Substitutions in a minibinder against PlyM32

The target was PlyM32, with this sequence: MRKIKEIIVHCSATREGKPFTVADIERWHRERGWKGCGYHYVITLDGKVEQGRPEQIAGAHCSGRNSESIGVCYIGGCDLVGKSKDTRTPEQKKAMVTLIRQLMQTHGISIKDVRCHNEFSTRACPSFSVQKLHKEILEG

The 68-residue minibinder began as: QPLDELGLHSPAQIEAKLERLEEAFARFLKAVAEGKSGFTPKEIKAVMDAYDEMMAKLNSLLETDDEQ

Predicted starting complex, target first:
């Protein structure tokens, strides 16, 4: 059983309204030669939480942090012309907060260890700040 | 495997491909908006779907890390 110390939030960096799923991500990652989806959870536009890689297996979503983290990805993150935007639907926002609170309780993770990918990368992913995410988790 | 055939082995190569695709798509959208594309609505949808899939695939590879 690997010990989970962080939750790291991502987006798929796909255009607003495009209904990709965990199956799409898994196909792309397997075509790359990977063992499946690099994220542990994928939140679709309608707020469904789809399981990617099992939590017992380290993800492939954040360099240097895969061994002790859970990767949570929402479908979206770009506007209609491809610029970074927080495109989460109301259903996705609700599902994300619910899932993260459950993972925090299950793994004993405090709010400071709920992170966004853009804290570790120059990319805009997940197209919102960790401060925005923390506010949503604490207020919702 | 399909990415090896495209010559996209590094993040920099993937980023360059993304930039070229974004530029080509912007030109396509402008042509459609001006009525100059010559494409039917069905063909326009097919181009947009293909672009969305390729962009999503390339972005997915940039947003994740390689396995050992």
């Amino acid at each position: 059983m690997r010990k989970i110390k962080e939750i790291i939030v991502h987006c798929s960096a796909t255009r607003e309204g495009k209904p990709f799923t965990v199956a799409d991500i898994e196909r792309w990652h397997r075509e790359r030669g990977w063992k499946g989806c690099g994220y542990h959870y994928v939140i679709t536009l309608d707020g469904k939480v789809e399981q990617g890689r099992p939590e017992q297996i380290a993800g492939a979503h954040c360099s240097g942090r895969n061994s002790e983290s859970i990767g949570v990805c929402y479908i979206g993150g770009c506007d209609l012309v491809g610029k970074s935007k927080d495109t989460r639907t109301p259903e996705q926002k609700k599902a994300m907060v619910t899932l993260i609170r459950q993972l925090m309780q299950t793994h004993g993770i405090s709010i400071k260890d709920v992170r966004c990918h853009n804290e570790f990368s120059t990319r805009a992913c997940p197209s919102f700040s960790v401060q925005k995410l923390h506010k949503e988790i604490l207020e919702g | 495997q399909p990415l090896d055939e495209l010559g996209l082995h590094s993040p920099a190569q993937i980023e360059a491909k993304l930039e070229r695709l974004e530029e080509a798509f912007a030109r396509f959208l402008k042509a459609v908006a001006e009525g100059k594309s010559g494409f039917t609505p069905k063909e326009i949808k097919a181009v947009m779907d293909a672009y969305d899939e390729m962009m999503a695939k390339l972005n997915s590879l940039l947003e994740t890390d390689d396995e050992q």

At the site, the binder's third helix ran from the target's basic Arg15 and Lys18, across aromatic Phe20 and Trp28, toward Arg123. Its tail lay by target Trp34. All structures and outcomes here were computational predictions, and none came from an assay. Each candidate was compared with the parent sequence, meaning the best design up to that point.

1. After p.Glu53Tyr and p.Lys57Met, the binder was predicted to hold the target more loosely than the parent sequence did. These third-helix residues had formed salt bridges with target Arg27 and Glu31, respectively. Removing their complementary charges was a plausible cause, but the new complex could not be modelled reliably.

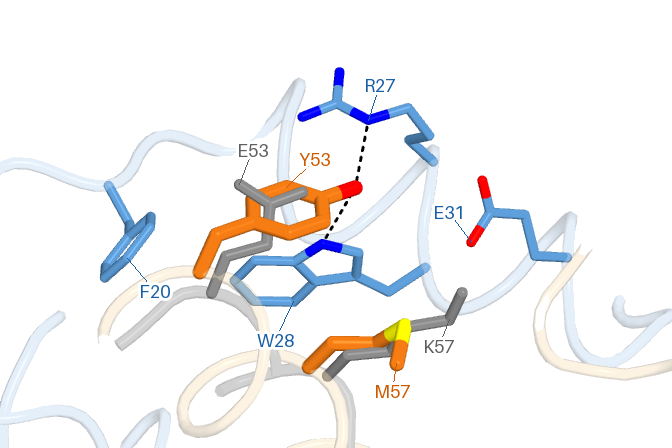
Substitutions p.Glu53Tyr and p.Lys57Met, old side chains gray and new orange, with target Phe20, Arg27, Trp28 and Glu31 in blue. These views use one predicted model apiece and draw its polar contacts as dashes; the description keeps to bonds found in a majority of the models.

2. For the modelled complex, p.Pro11Lys was an affinity-neutral change and was not kept. Neither proline nor lysine at this second-helix position made lasting contact with the target, which probably explained the indifference.

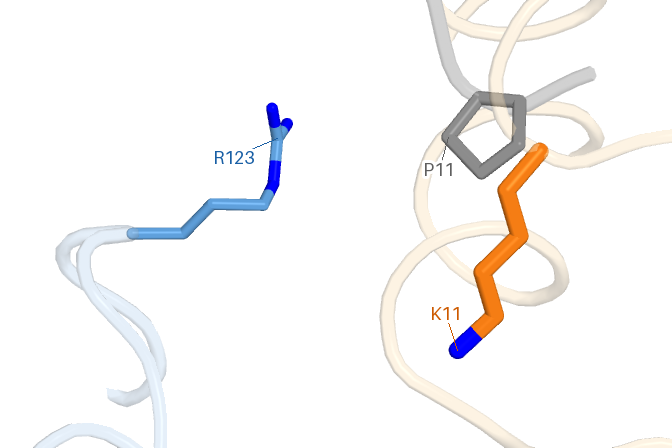
Substitution p.Pro11Lys with target Arg123.

3. The binder was modified through p.Thr64Ser, and predicted affinity held steady, so threonine stayed. In the tail, threonine had rested against target His29, Trp34, Tyr39 and His61. Serine, a methyl group smaller, still met Trp34 and hydrogen-bonded to His29, perhaps offsetting the lost packing.

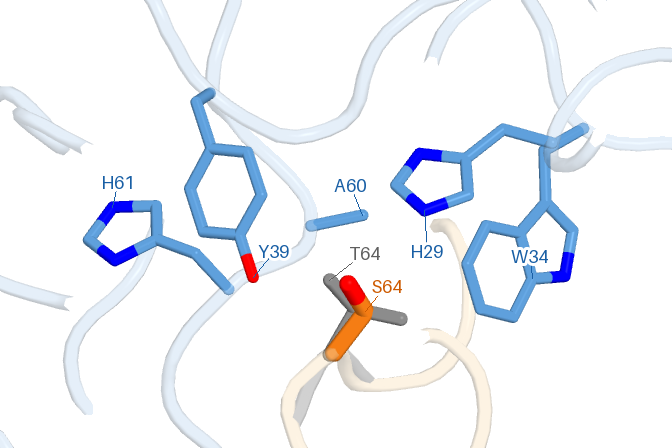
Substitution p.Thr64Ser with target His29, Trp34, Tyr39 and His61.

4. The consequence of p.Asp65Tyr was weakened predicted binding. The tail's aspartate had lain against target Ser63 and hydrogen-bonded to its backbone. An aromatic ring may have been too bulky there, although no dependable structure emerged to show it.

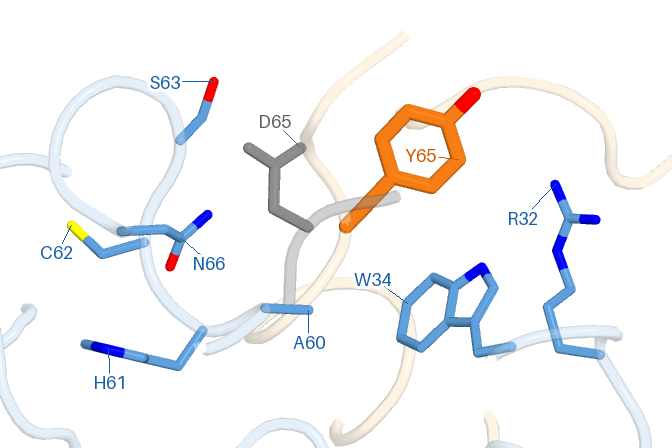
Substitution p.Asp65Tyr with target Trp34, Ala60 and Ser63.

5. After p.Asp52Asn, the binder's expected hold was looser. This third-helix aspartate had made salt bridges with target Arg15 and Lys18. The new arrangement was uncertain, but asparagine is nearly the same size and neutral, so the result suggested that the charge itself mattered.

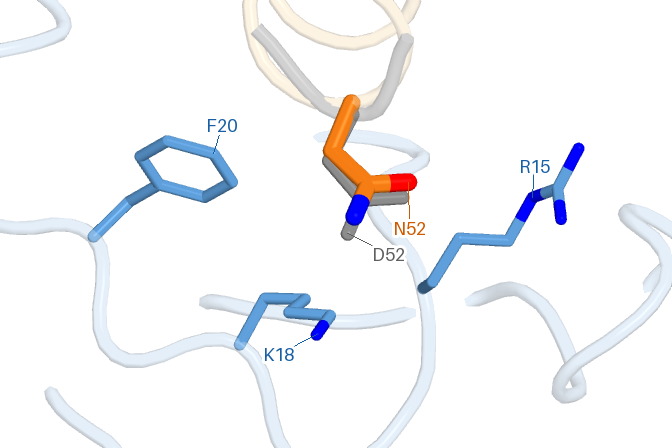
Substitution p.Asp52Asn with target Arg15, Lys18 and Phe20.

6. In the computed complex, p.Ala56Gly was an affinity-enhancing change, and it entered the parent sequence. Alanine had pressed against target Phe20 and Trp28, whereas glycine only grazed Thr14 and Trp28. Binder Phe25 and Tyr51 now reached target Arg15, and binder Glu53 hydrogen-bonded to target Trp28, although binder Ser60 lost its bond to target His29 and binder Thr64 left target Tyr39. Glycine usually destabilizes helices, but here it may have let the third helix settle closer.

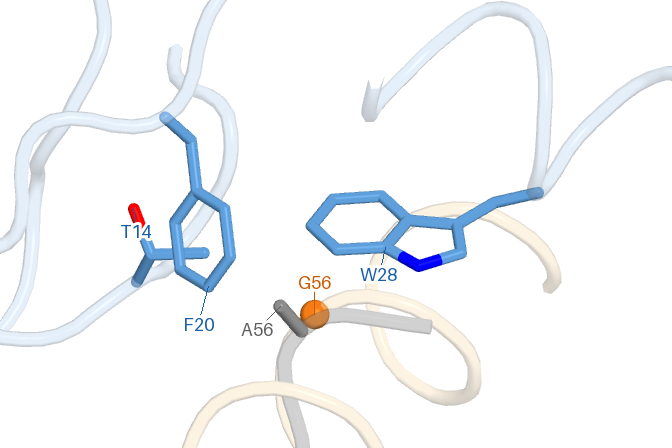
Substitution p.Ala56Gly with target Thr14, Phe20 and Trp28.

7. The binder was modified through p.Gln1Asn, p.Glu22Thr and p.Ser60Gln, and predicted affinity rose, so all three were carried forward. Third-helix Ser60 had scarcely reached the target. The longer glutamine lay against target Trp28 and Tyr39 and hydrogen-bonded to His29, Tyr39 and the Ser12 backbone, while its own backbone bonded to target Arg32. Binder residue 1 lost a faint contact with Arg32, and second-helix Thr22 settled against target Gly82. Gln60 seemed the likeliest contributor, but was never tested alone.

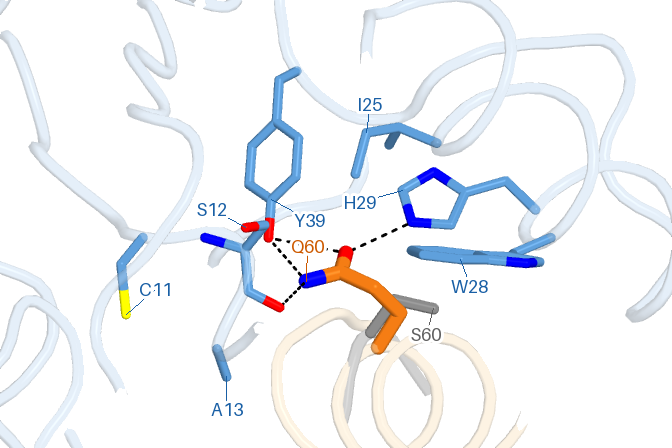
Substitution p.Ser60Gln with target Ser12, Trp28, His29 and Tyr39.

8. The predicted consequence of p.Leu62Arg and p.Glu63Phe, at the third helix's end, was weaker binding. Leucine had rested on target Arg123, and arginine brought a like charge beside it. Phenylalanine touched target Ala13 and Arg123 but gave up glutamate's salt bridge to Arg123 and hydrogen bond to target His117. Either repulsion or lost polar bonding could have contributed.

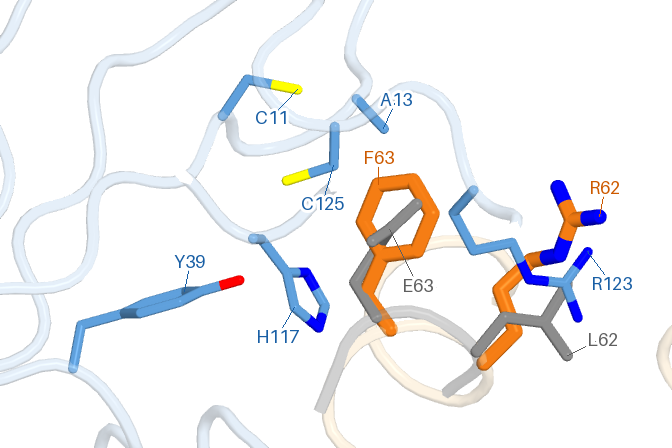
Substitutions p.Leu62Arg and p.Glu63Phe with target Ala13, His117 and Arg123.

9. After p.Phe25Val, p.Met55Thr and p.Gly56Met, the modelled binder held on more loosely. Second-helix Phe25 had contacted target Arg15, and third-helix Met55 had touched target Thr14, Arg15, Cys78 and Gly82. Their shorter replacements made no stable contact. Binder Met56 met target Thr14, Phe20 and Trp28, but binder Glu53 lost its bond to Trp28, perhaps because the added bulk shifted the helix.

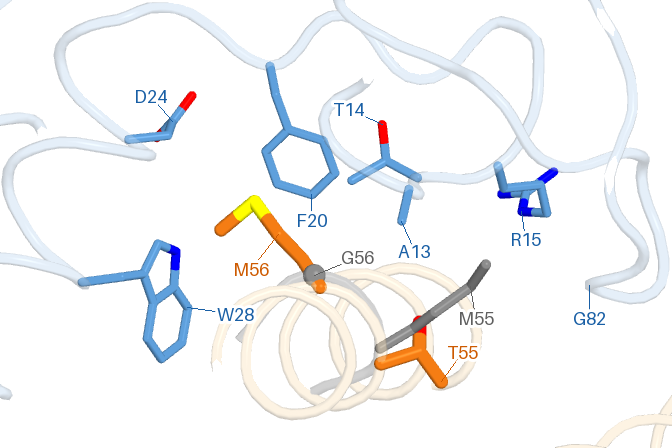
Substitutions p.Met55Thr and p.Gly56Met with target Thr14, Arg15, Phe20 and Trp28.

10. For the complex, p.Asp52Trp with p.Lys57Met was predicted to be a strongly affinity-reducing change. Binder Asp52 had paired with target Arg15, and binder Lys57 with target Glu31. Hydrophobic replacements could preserve neither salt bridge, a likely explanation, though the binder could not be placed with confidence.

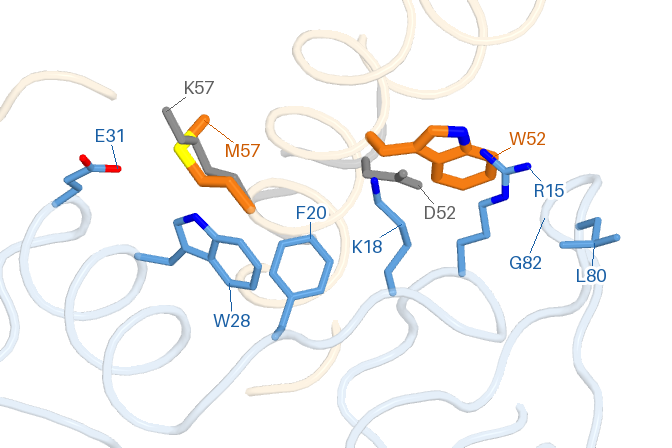
Substitutions p.Asp52Trp and p.Lys57Met with target Arg15, Lys18, Trp28 and Glu31.

11. The binder was altered through p.Asp49Trp and p.Asp65Ile, and computed affinity fell. Third-helix Asp49 had formed a salt bridge with target Lys18, while tryptophan found no steady partner. In the tail, isoleucine lost aspartate's contacts with target Ala60 and Ser63 and merely brushed Arg32. Binder Glu67 gained contacts along target Ala60 to Cys62, apparently too little to compensate.

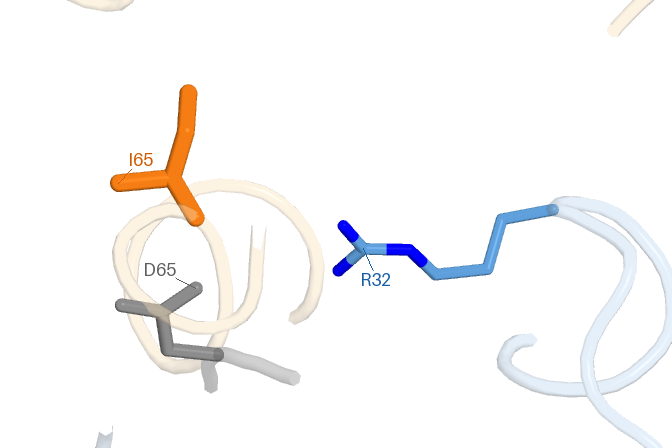
Substitution p.Asp65Ile with target Arg32, the old binder superimposed on the new pose.

12. The consequence of p.Gly56Ile and p.Asp66Ile was weakened binding in the model. Where glycine had hardly touched, isoleucine pressed on target Thr14, Phe20 and Trp28. Meanwhile binder Asp52 lost its packing against target Lys18 and Phe20, and binder Glu53 its salt bridge to target Arg27, again suggesting crowding. The tail substitution also reduced contact with target Trp34, so the cause was not isolated.

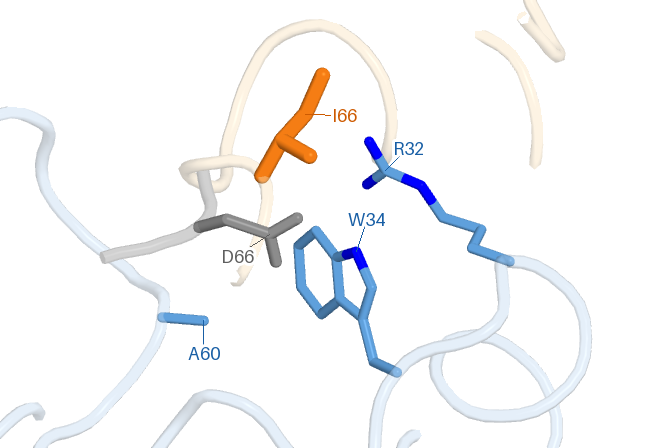
Substitution p.Asp66Ile with target Arg32, Trp34 and Ala60.

13. After p.Met55Leu and p.Leu61Ala, the binder was predicted to hold on more tightly, and both third-helix substitutions joined the parent sequence. Leu55 kept methionine's contact with target Thr14 but not those with Arg15, Cys78 or Gly82. Binder Ala61 rested on target Arg32, as leucine had. The contacts did not explain the gain.

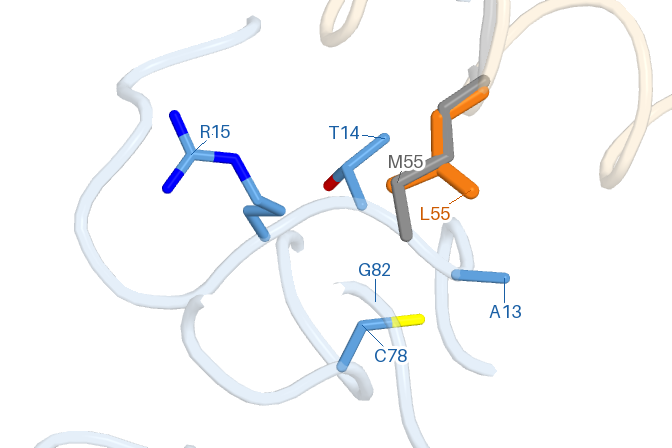
Substitution p.Met55Leu with target Thr14, Arg15, Cys78 and Gly82.

14. In the modelled complex, p.Phe25Asp with p.Glu53Ala reduced affinity sharply. Aspartate replaced the ring's packing against target Arg15 with a salt bridge. Alanine, however, lost glutamate's salt bridge to target Arg27 and hydrogen bond to Trp28, and binder Asp49 parted from target Lys18. The new charge pair apparently could not repay these losses.

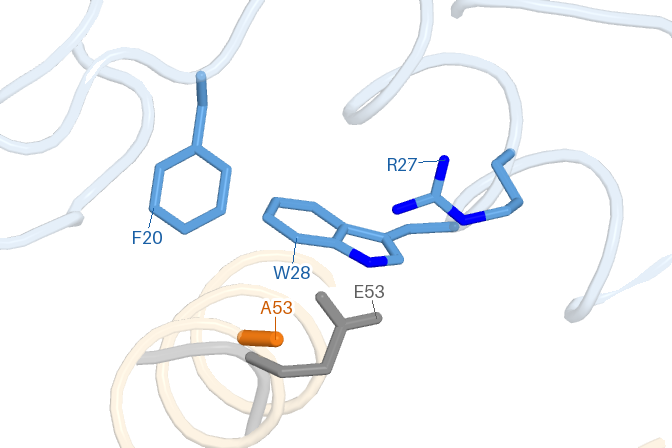
Substitution p.Glu53Ala with target Phe20, Arg27 and Trp28.

15. The binder was modified through p.Asp65Thr, and expected affinity held steady, leaving the parent sequence unchanged. Aspartate had hydrogen-bonded to target Asn66 and the target's Ser63 backbone, whereas threonine only skimmed that loop. Those bonds and the charge therefore seemed dispensable when the side chain stayed small and polar.

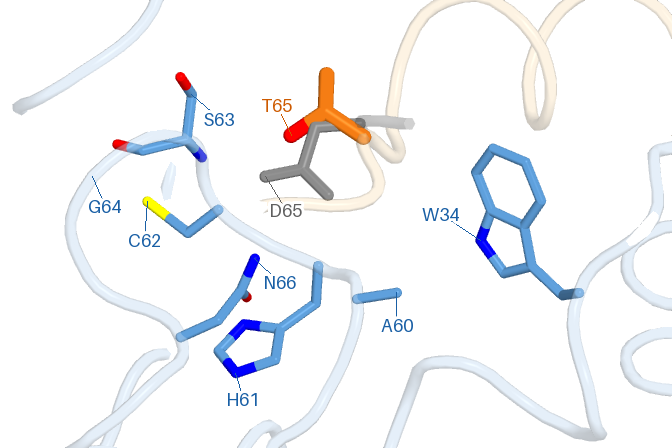
Substitution p.Asp65Thr with target Trp34, Ser63 and Asn66.

16. The computed consequence of p.Pro2Arg, p.Phe25Tyr and p.Asp66Lys was weakened binding. First-helix Pro2 had leaned on target Glu31, and binder Phe25 on target Arg15. Both contacts faded, and binder Tyr51 also left Arg15. In the tail, lysine traded a glancing contact with target Trp34 for one with Ser63. Poorer packing around Arg15 was one possible cause.

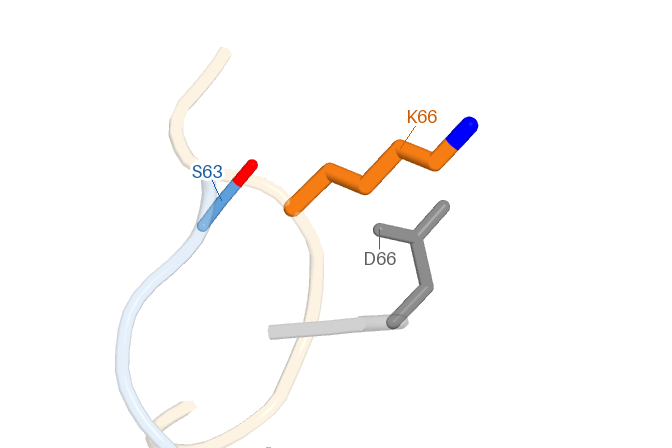
Substitution p.Asp66Lys with target Ser63, the old binder superimposed on the new pose.

17. After p.Lys57Leu and p.Leu62Asp, the predicted hold was looser. Lysine had lain along target Trp28 and paired with Glu31, but the shorter, neutral leucine hardly reached either. Binder Asp62 gained a salt bridge to target Arg123, while binder Glu63 lost packing against target Arg123 and Cys125. Again, an added charge pair seemed to be outweighed.

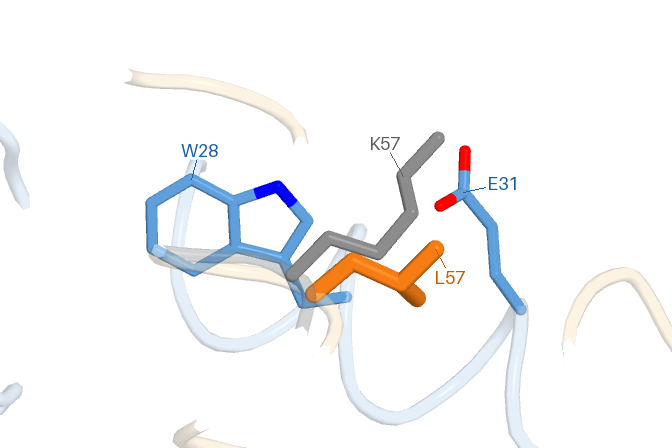
Substitution p.Lys57Leu with target Trp28 and Glu31.

18. For the complex, p.Thr22Glu with p.Glu63Asn was predicted to be affinity-enhancing, and both were kept. The restored second-helix glutamate formed a salt bridge with target Lys83, which threonine had only grazed. Asparagine exchanged Glu63's salt bridge to target Arg123 for a hydrogen bond, and rested against target His117 instead of bonding to it. Either the new charge pair or the shorter amide's fit could have helped.

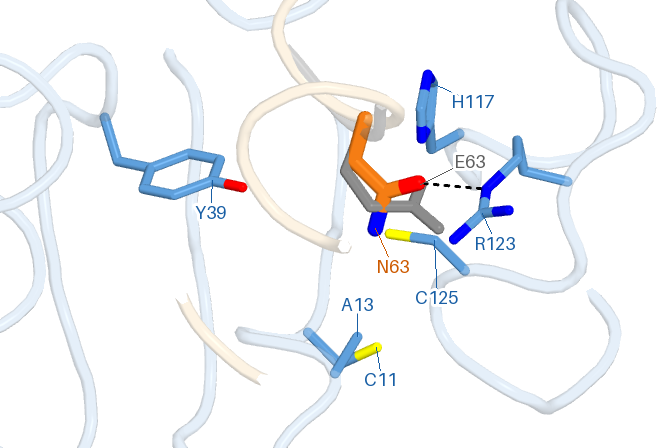
Substitution p.Glu63Asn with target His117, Arg123 and Cys125.

That last candidate was the best overall, with a confidently modelled interface and far better predicted binding than the start. It carried p.Gln1Asn, p.Met55Leu, p.Ala56Gly, p.Ser60Gln, p.Leu61Ala and p.Glu63Asn, and its sequence was: NPLDELGLHSPAQIEAKLERLEEAFARFLKAVAEGKSGFTPKEIKAVMDAYDEMLGKLNQALNTDDEQ

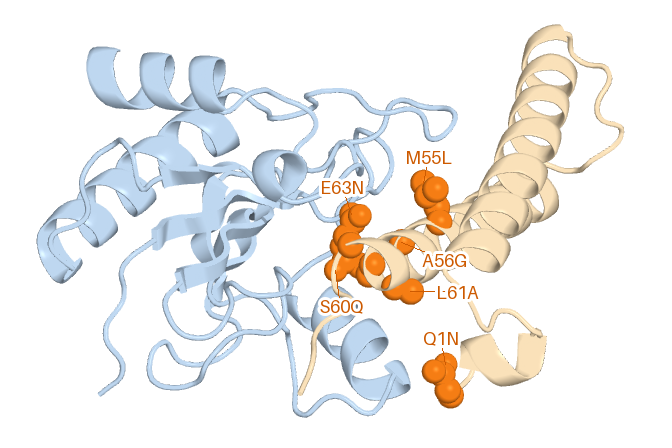
The final complex, target pale blue and binder pale orange, with side chains that differ from the start as orange spheres.

So what did this target want? The predictions favored a third helix with complementary charges: acidic Asp49 and Asp52 facing the target's Arg15 and Lys18 patch, Glu53 facing target Arg27, and basic Lys57 facing target Glu31. They favored glycine at binder position 56, close to target Trp28. Of these preferences, only Asp52 and Gly56 were isolated by single substitutions.

With less certainty, they favored a long amide at binder position 60, reaching target His29 and Tyr39, and a shorter one at 63, beside target Arg123, along with leucine at 55 and 62 and alanine at 61. The second helix contributed Phe25 against target Arg15 and Glu22 against target Lys83, although threonine at 22 had also accompanied a gain. The tail tolerated small polar alternatives at 64 and 65.

The predictions argued against neutralizing the third helix's charges at 49, 52, 53 and 57, adding bulk at 56, placing large hydrophobic residues at 65, or setting a positive charge beside target Arg123. New contacts were no guarantee of better predicted binding when established ones were lost along the way.